# Fitting a nanobody to a DUF1579 surface

This site mixes flexible, greasy methionines and aromatic rings with glutamates, so a binder has to cover nonpolar surface while accommodating charges that are costly to bury. The target was a DUF1579 domain-containing protein from Acidobacteriota. Every verdict on binding, like every structure here, came from prediction rather than measurement.

Target: MKIQLIVANMLLAALTVQAGGPKVERSNDAAAFARLKTLVGEWEADTRMGKAHLSYELIAGGTALVEKESTEKMPAMLTVYHLDGQRLLLTHYCMAGNQPRMQARAFNTESGELEFQFLDATNLANPGAGHMQSAKFRFVDNDHLATEWEFYENSQRKMTETAQYTRVR

Starting nanobody: EVQLVESGGGLVQPGGSLRLSCAASGRTSIIFVMGWFRQAPGQEREFVALIVIASGYTDYSDSAKGRFTISRDNAKNTVYLQMNSLKPEDTGVYFCAAFPGFMPSAAYWGQGTQVTVSS

Predicted complex (target, then binder):
């Protein structure tokens, strides 16, 4: 009886080591990055202020994807995507004056839905300061992309921006 | 919601100066960019100047460069357009705009202020 308790405690220690194994929820991040790389090219969406443009270009020998977003009337913004081991990350260079980083949380290959959620940011004046909190992509087909970006302040959603892009090259 | 209140329009002779003001109120934290647009009779609304609120970066139309200066007072949530060396071609209604986020799909506009440059 006392020996069984000692063996059980040793087995619990071994079980705690086994419980520290990698989680399965990230099995799709490399597939998500491969899907993002198919966006290379030029895209347009109609807005009330004219056309918005996206371009996607591979850099650093194909290890990073650069998204440039612009309109005729607004300064450009960049978003850079890369794999950090098994994690798909983005960094967004925002007109709000800060640089959110986000991590892919879900990629559904059937629906073509990819979701990023906030990790941290540079130039965030305090934890409640306004920043982009999430980015969602739906790969409708090879030539149609839907996007959704959410802006938060003080842990509350203040704005959602959506766009429907069509490939032009 | 965001409200924009413009002031400073009027009648001025060629070569004169005007200073426009635009005060923003309400949900000003979602405003990334503010700017000025103008519309002459029978023409489309055209870009004049913009300012990025967080950084102070500015840009101008070709017709405004060297004559117009956009500035901000973030403590007052106000932007200004100093217009110097005014020409008859500058005549029109000047609109303040506030742009939430990076997409202009939900821009907020002021009511406009008339600027008339004539002898």

Numbering runs sequentially along each chain, not by an antibody scheme. Each variant was made from the incumbent, the best design so far. Substituted residues are the binder's, and their contact partners are the target's.

## 1. S29R/V33S/S105K

In CDR1, S29 hydrogen-bonded to target E153 and V33 lay against M74 and M95, while S105 in CDR3 grazed R48. The variant was expected to be a far weaker binder. No reliable pose emerged, leaving no contacts to explain the loss.

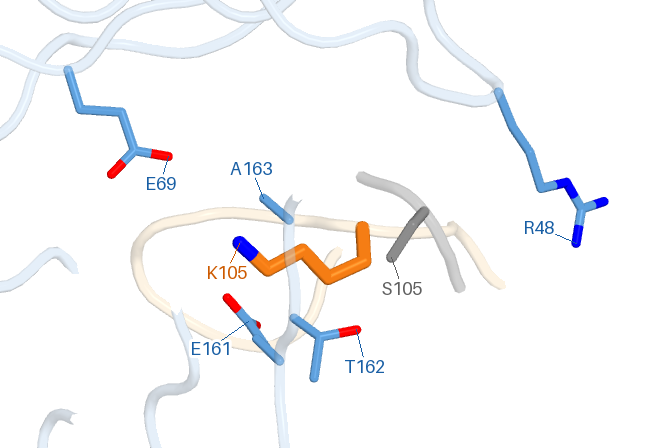
S105K on the earlier pose, with the old side chain gray, the new one orange and target R48, E69 and E161 blue. These views use one predicted model apiece and draw its polar contacts as dashes; a bond that most other predictions lack is treated as absent in the text.

## 2. F32M/M103A/P104L

F32 in CDR1 covered target C94, M95, A96, M132 and F151. In CDR3, M103 touched E69 and E161, and P104 touched M49 and T71. Predicted binding was essentially unchanged, and the starting design stayed.

M32 lost C94 and M132, A103 met M74, and L104 reached T47, A52 and A163. Gains may have offset losses.

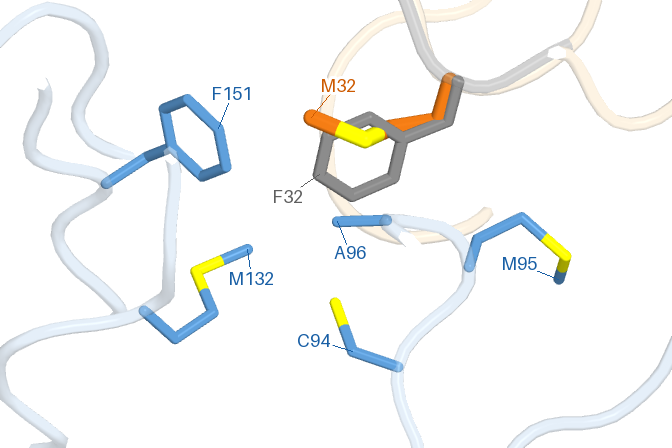
F32M beside target C94, M95, A96, M132 and F151.

## 3. S105D

S105 only brushed target R48. With aspartate there, the nanobody was expected to be a stronger binder and became the incumbent.

D105 formed a backbone hydrogen bond to R48, although a few packing contacts elsewhere disappeared. Negative charge near arginine may have helped, but no salt bridge appeared.

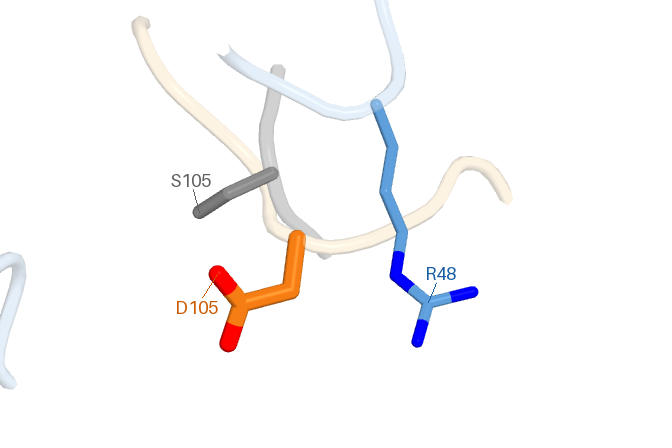
S105D beside target R48.

## 4. F99W/F102Y

In CDR3, F99 rested on target M49 and M74, while F102 touched E69 and M77 and made a backbone hydrogen bond to E161. The pair gave a stronger predicted binder and was carried forward.

W99 kept only M74. Y102 hydrogen-bonded to the backbones of E69 and P75 and packed more widely, and binder D105 gained a backbone bond with M49. The added hydroxyl plausibly helped, but neither substitution was tested alone.

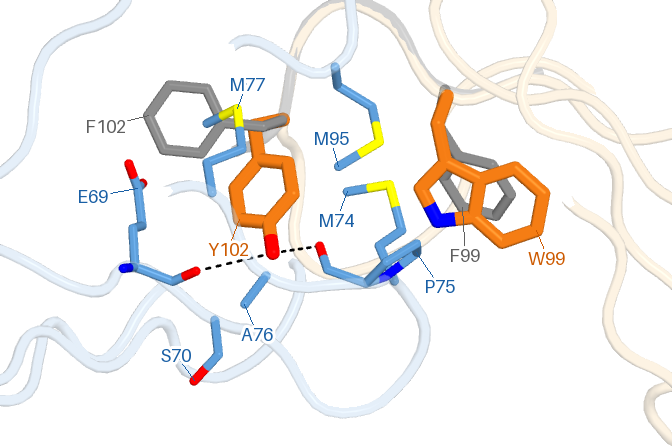
F102Y and F99W near target E69, M74, P75 and M77.

## 5. P100G/P104L/D105L

P100 skimmed target M159 and E161, P104 touched M49, G50, K51 and T71, and D105 packed and backbone-bonded with M49. This variant was expected to be a stronger binder and took over as incumbent.

The pose shifted. G100 still made little contact, but L104 settled on M74 and M77, and L105 on T47 and E161, with a backbone bond to the latter. Binder Y102 now hydrogen-bonded to E67. Removing two prolines may have let CDR3 reseat itself.

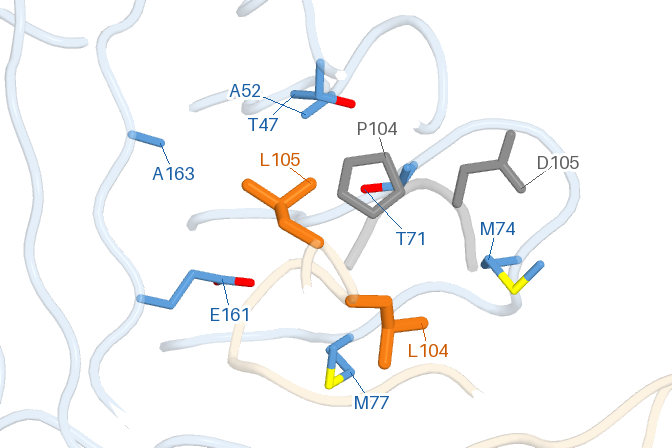
P104L and D105L near target T47, M74, M77 and E161, with the old binder overlaid on the new pose.

## 6. G101R/Y102W/M103K

G101 lightly touched target M77, M132, M159 and E161. Y102 hydrogen-bonded to E67, E69 and T79, and M103 nestled against A52, L54, E69 and S70. Predicted binding fell sharply, and the model gave no trustworthy pose. Added bulk and charge may have overloaded the loop.

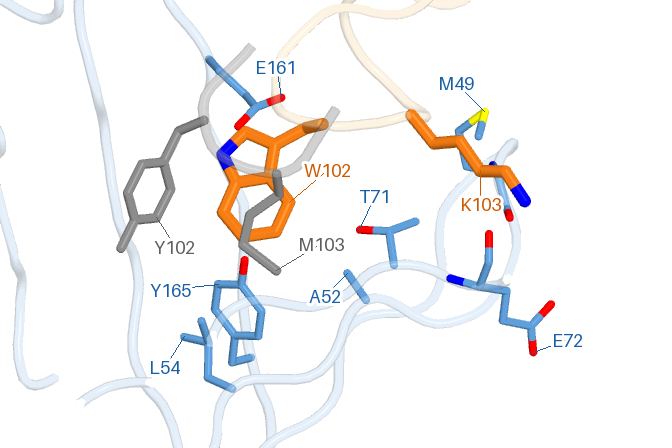
Y102W and M103K on the earlier pose, near target A52, L54, T71 and E161.

## 7. F32K

F32 occupied the target patch of C94, M95, A96, M132 and F151. Lysine alone made for a much weaker predicted binder, with no dependable pose. A charged amine probably could not replace a ring on such nonpolar surface, where methionine had been tolerated in variant 2.

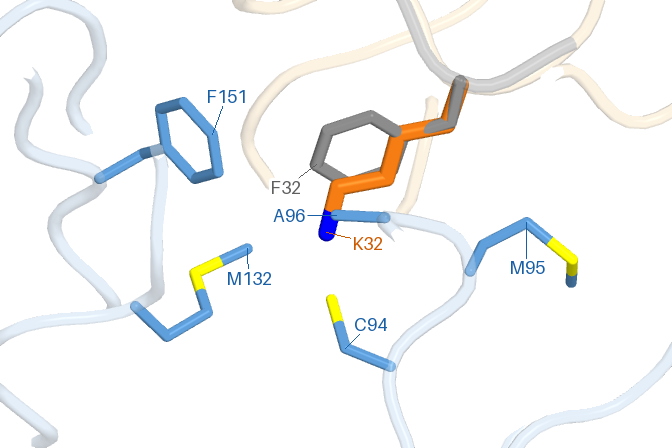
F32K on the earlier pose, beside target C94, M95, M132 and F151.

## 8. V33F/L50F

V33 scarcely reached target M74 and M95, and L50 in CDR2 leaned on P75. The result was expected to be a far weaker binder.

Both rings contacted M74 and P75, and F33 also met M95, but binder M103 lost L54 and its backbone bond to T71. The extra bulk may have unseated CDR3.

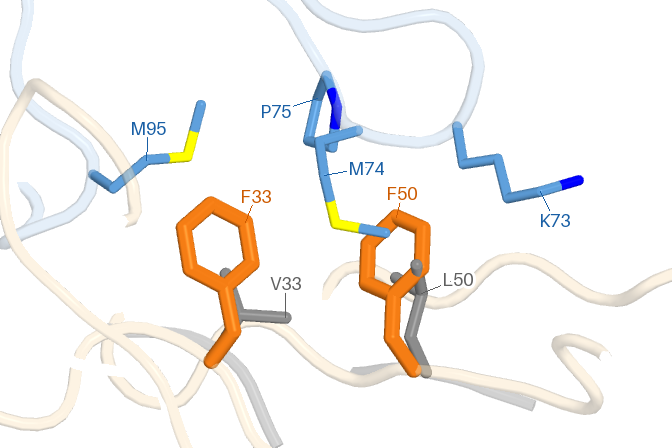
L50F and V33F beside target K73, M74, P75 and M95.

## 9. V33I/G101Q

V33 sat loosely by target M74 and M95, as did G101 by M77, M132, M159 and E161. The prediction was for a much weaker binder.

I33 touched P75 and M95, while Q101 packed among M77, H92 and M132 and hydrogen-bonded to H92. The pose moved, separating binder F32 from C94 and breaking Y102's bonds to E67 and E69. Perhaps a side chain at 101 fitted only by displacing its neighbours.

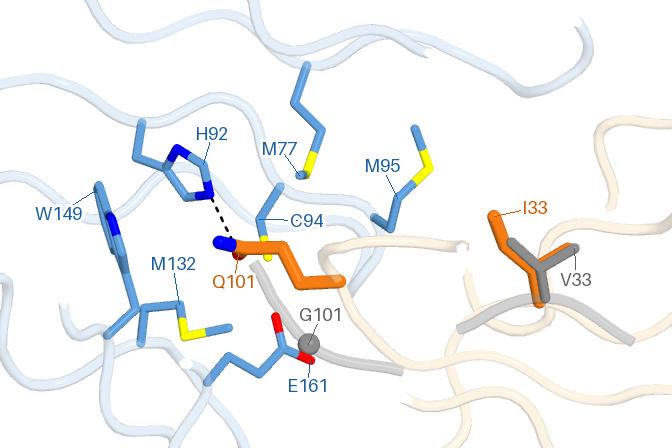
G101Q and V33I near target M77, H92, M95 and M132.

## 10. A54S/W99V/G101Y

A54 in CDR2 touched target A96, W99 spanned M49 and M74, and G101 made only glancing contacts. Expected binding dropped steeply.

S54 bonded to the M95 backbone, V99 kept only M74, and Y101 packed broadly and bonded to H92. Tyrosine now contacted C94 and M132, both lost by binder F32, which suggested competition for the same space.

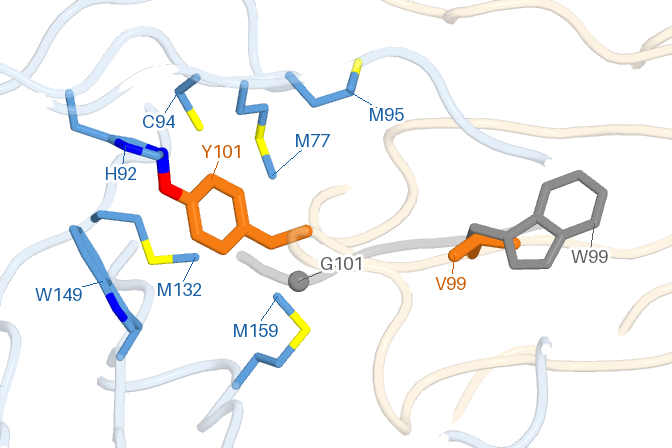
G101Y and W99V near target M77, H92, C94 and M132.

## 11. V52F/L104Y/A107F

V52 in CDR2 met target M95, L104 met M74 and M77, and A107 in CDR3 grazed M49. Together, the substitutions were expected to give a far weaker binder.

All three rings found methionines, and Y104 bonded to the P75 backbone. However, binder L50 and Y57 lost P75, and A54 lost A96, so larger side chains may have propped CDR2 away.

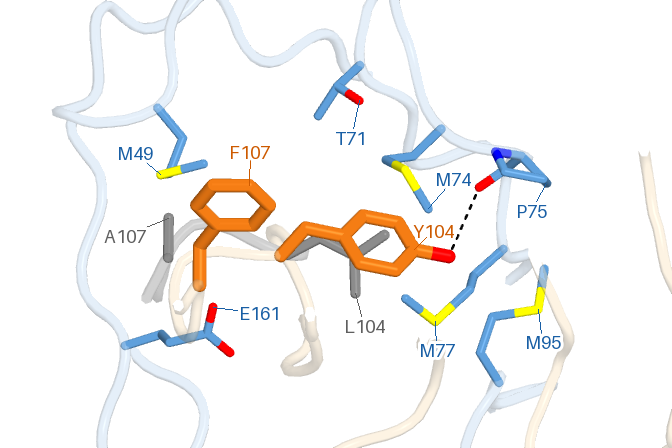
L104Y and A107F near target M49, M74, P75 and M77.

## 12. A54I/G100M

A54 rested on target A96, and G100 hardly touched M159 and E161. This variant was expected to be a weaker binder.

I54 retained A96 and M100 packed against M159, so the contacts did not explain the decline.

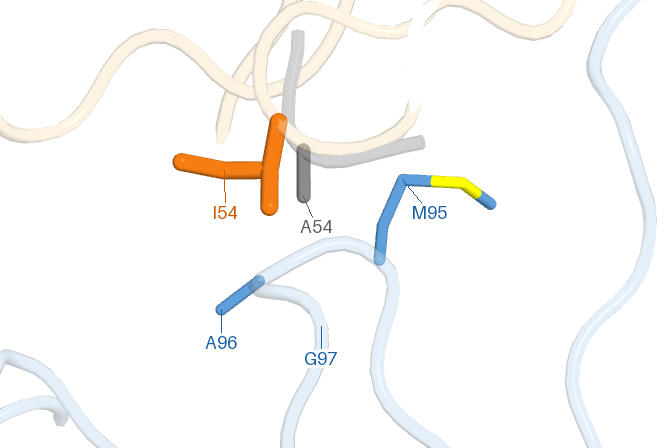
A54I beside target M95, A96 and G97.

## 13. Y102L

Y102 hydrogen-bonded to target E67, E69 and T79 and lay against E69, H92 and W149. Leucine was expected to bind about equally well, and the incumbent remained.

L102 kept the packing with E69 and W149 and the backbone bond to E161, while binder L104 gained its own backbone bond to E161. The hydroxyl's bonds therefore seemed replaceable.

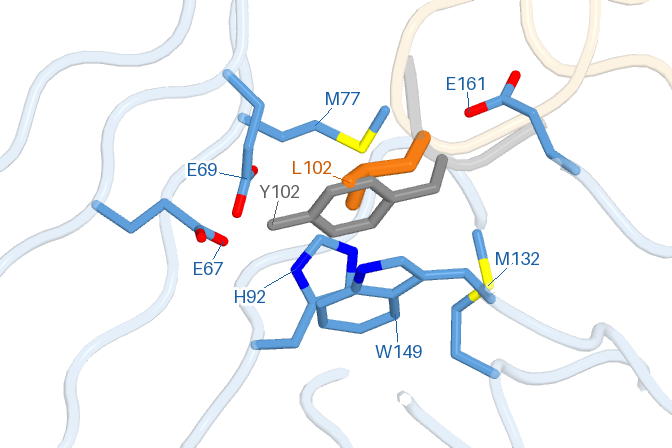
Y102L among target E67, E69, H92 and W149.

## 14. W99N/M103R

W99 covered target M49 and M74, while M103 touched A52, L54, E69 and S70 and made backbone bonds to T71 and E161. A much weaker binder was predicted.

N99 kept only M74. R103 formed salt bridges with E67 and E69 but gave up most of methionine's contacts, and binder I30 and F32 lost packing too. The charge pairs apparently could not repay those losses.

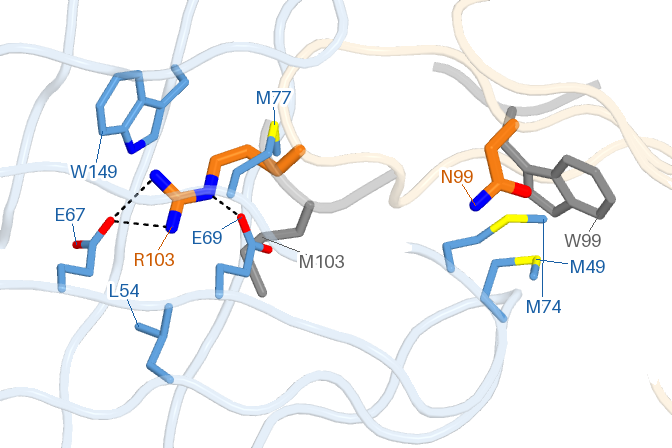
M103R and W99N near target M49, E67, E69 and M74.

## 15. Y57D/Y102K/L105F

Y57 in CDR2 touched target P75, Y102 bonded to E67, E69 and T79, and L105 lay on T47 and E161. The combination was expected to be a weaker binder.

D57 had no stable contact, K102 formed salt bridges with E67 and E69, and F105 added A52 and A163. Binder M103 lost its backbone bond to T71. That loss, the missing Y57 ring or lysine burial could each have contributed.

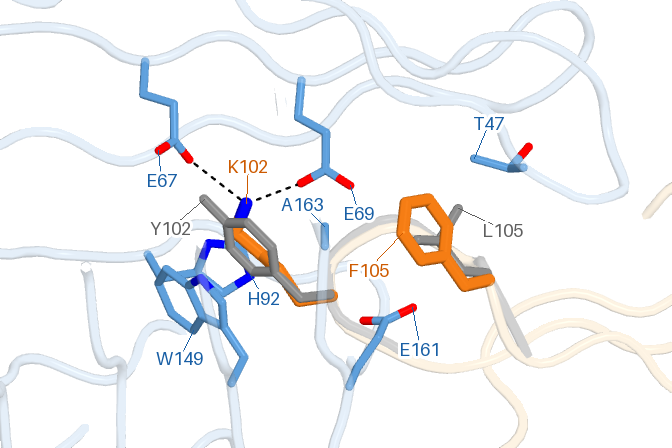
Y102K and L105F near target T47, E67, E69 and A163.

## 16. I30W/F32W/M103T

I30 in CDR1 contacted target F151, K158 and M159, F32 filled the patch around M95, and M103 reached A52 and L54. Predicted binding was far weaker.

W30 lost K158 and W32 added M77. T103 engaged E161 and Y165 but left A52 and L54 and lost the backbone bond to T71. Threonine was possibly too short, though the tryptophans may also have hurt.

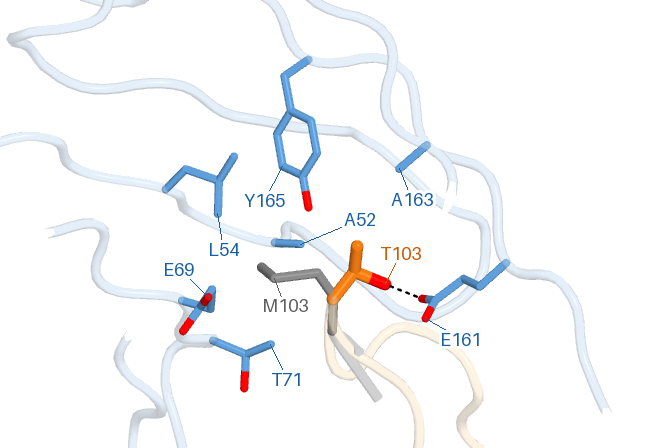
M103T among target A52, L54, T71, E161 and Y165.

## What this target wants

The best design was variant 5, carrying F99W/P100G/F102Y/P104L/S105L relative to the start. It was expected to be a far stronger binder than the original, with a confidently modelled interface.

Final nanobody: EVQLVESGGGLVQPGGSLRLSCAASGRTSIIFVMGWFRQAPGQEREFVALIVIASGYTDYSDSAKGRFTISRDNAKNTVYLQMNSLKPEDTGVYFCAAWGGYMLLAAYWGQGTQVTVSS

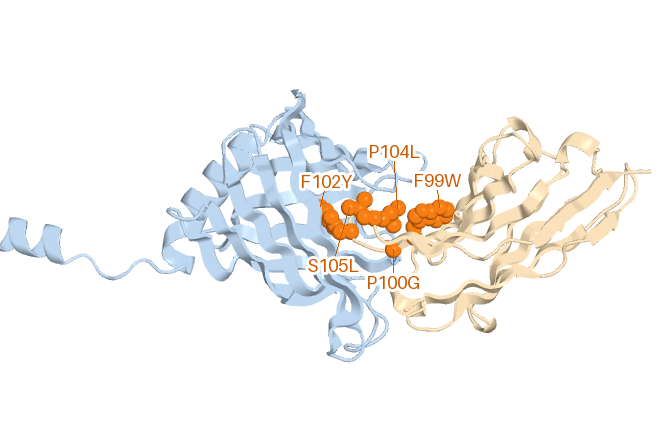
The final complex, with the target pale blue, the binder pale orange and side chains that differ from the start as orange spheres.

The predictions favor a largely hydrophobic CDR3 held by backbone hydrogen bonds to target T71 and E161. That means W99 and L104 on the methionines, M103 reaching A52 and L54, L105 on T47, and tyrosine or leucine at 102 against E69 and W149. They also favor a nonpolar side chain at binder position 32, such as phenylalanine. Binder R27 and S29 supplied hydrogen bonds to K158 and E153, though neither was tested alone.

The predictions disfavor lysine at 32 and, on the evidence of combined substitutions, side chains replacing the glycines at 100 and 101, charged or polar residues at 103, and extra bulk at 33 or in CDR2. No variant that added salt bridges to target E67 and E69 improved predicted binding.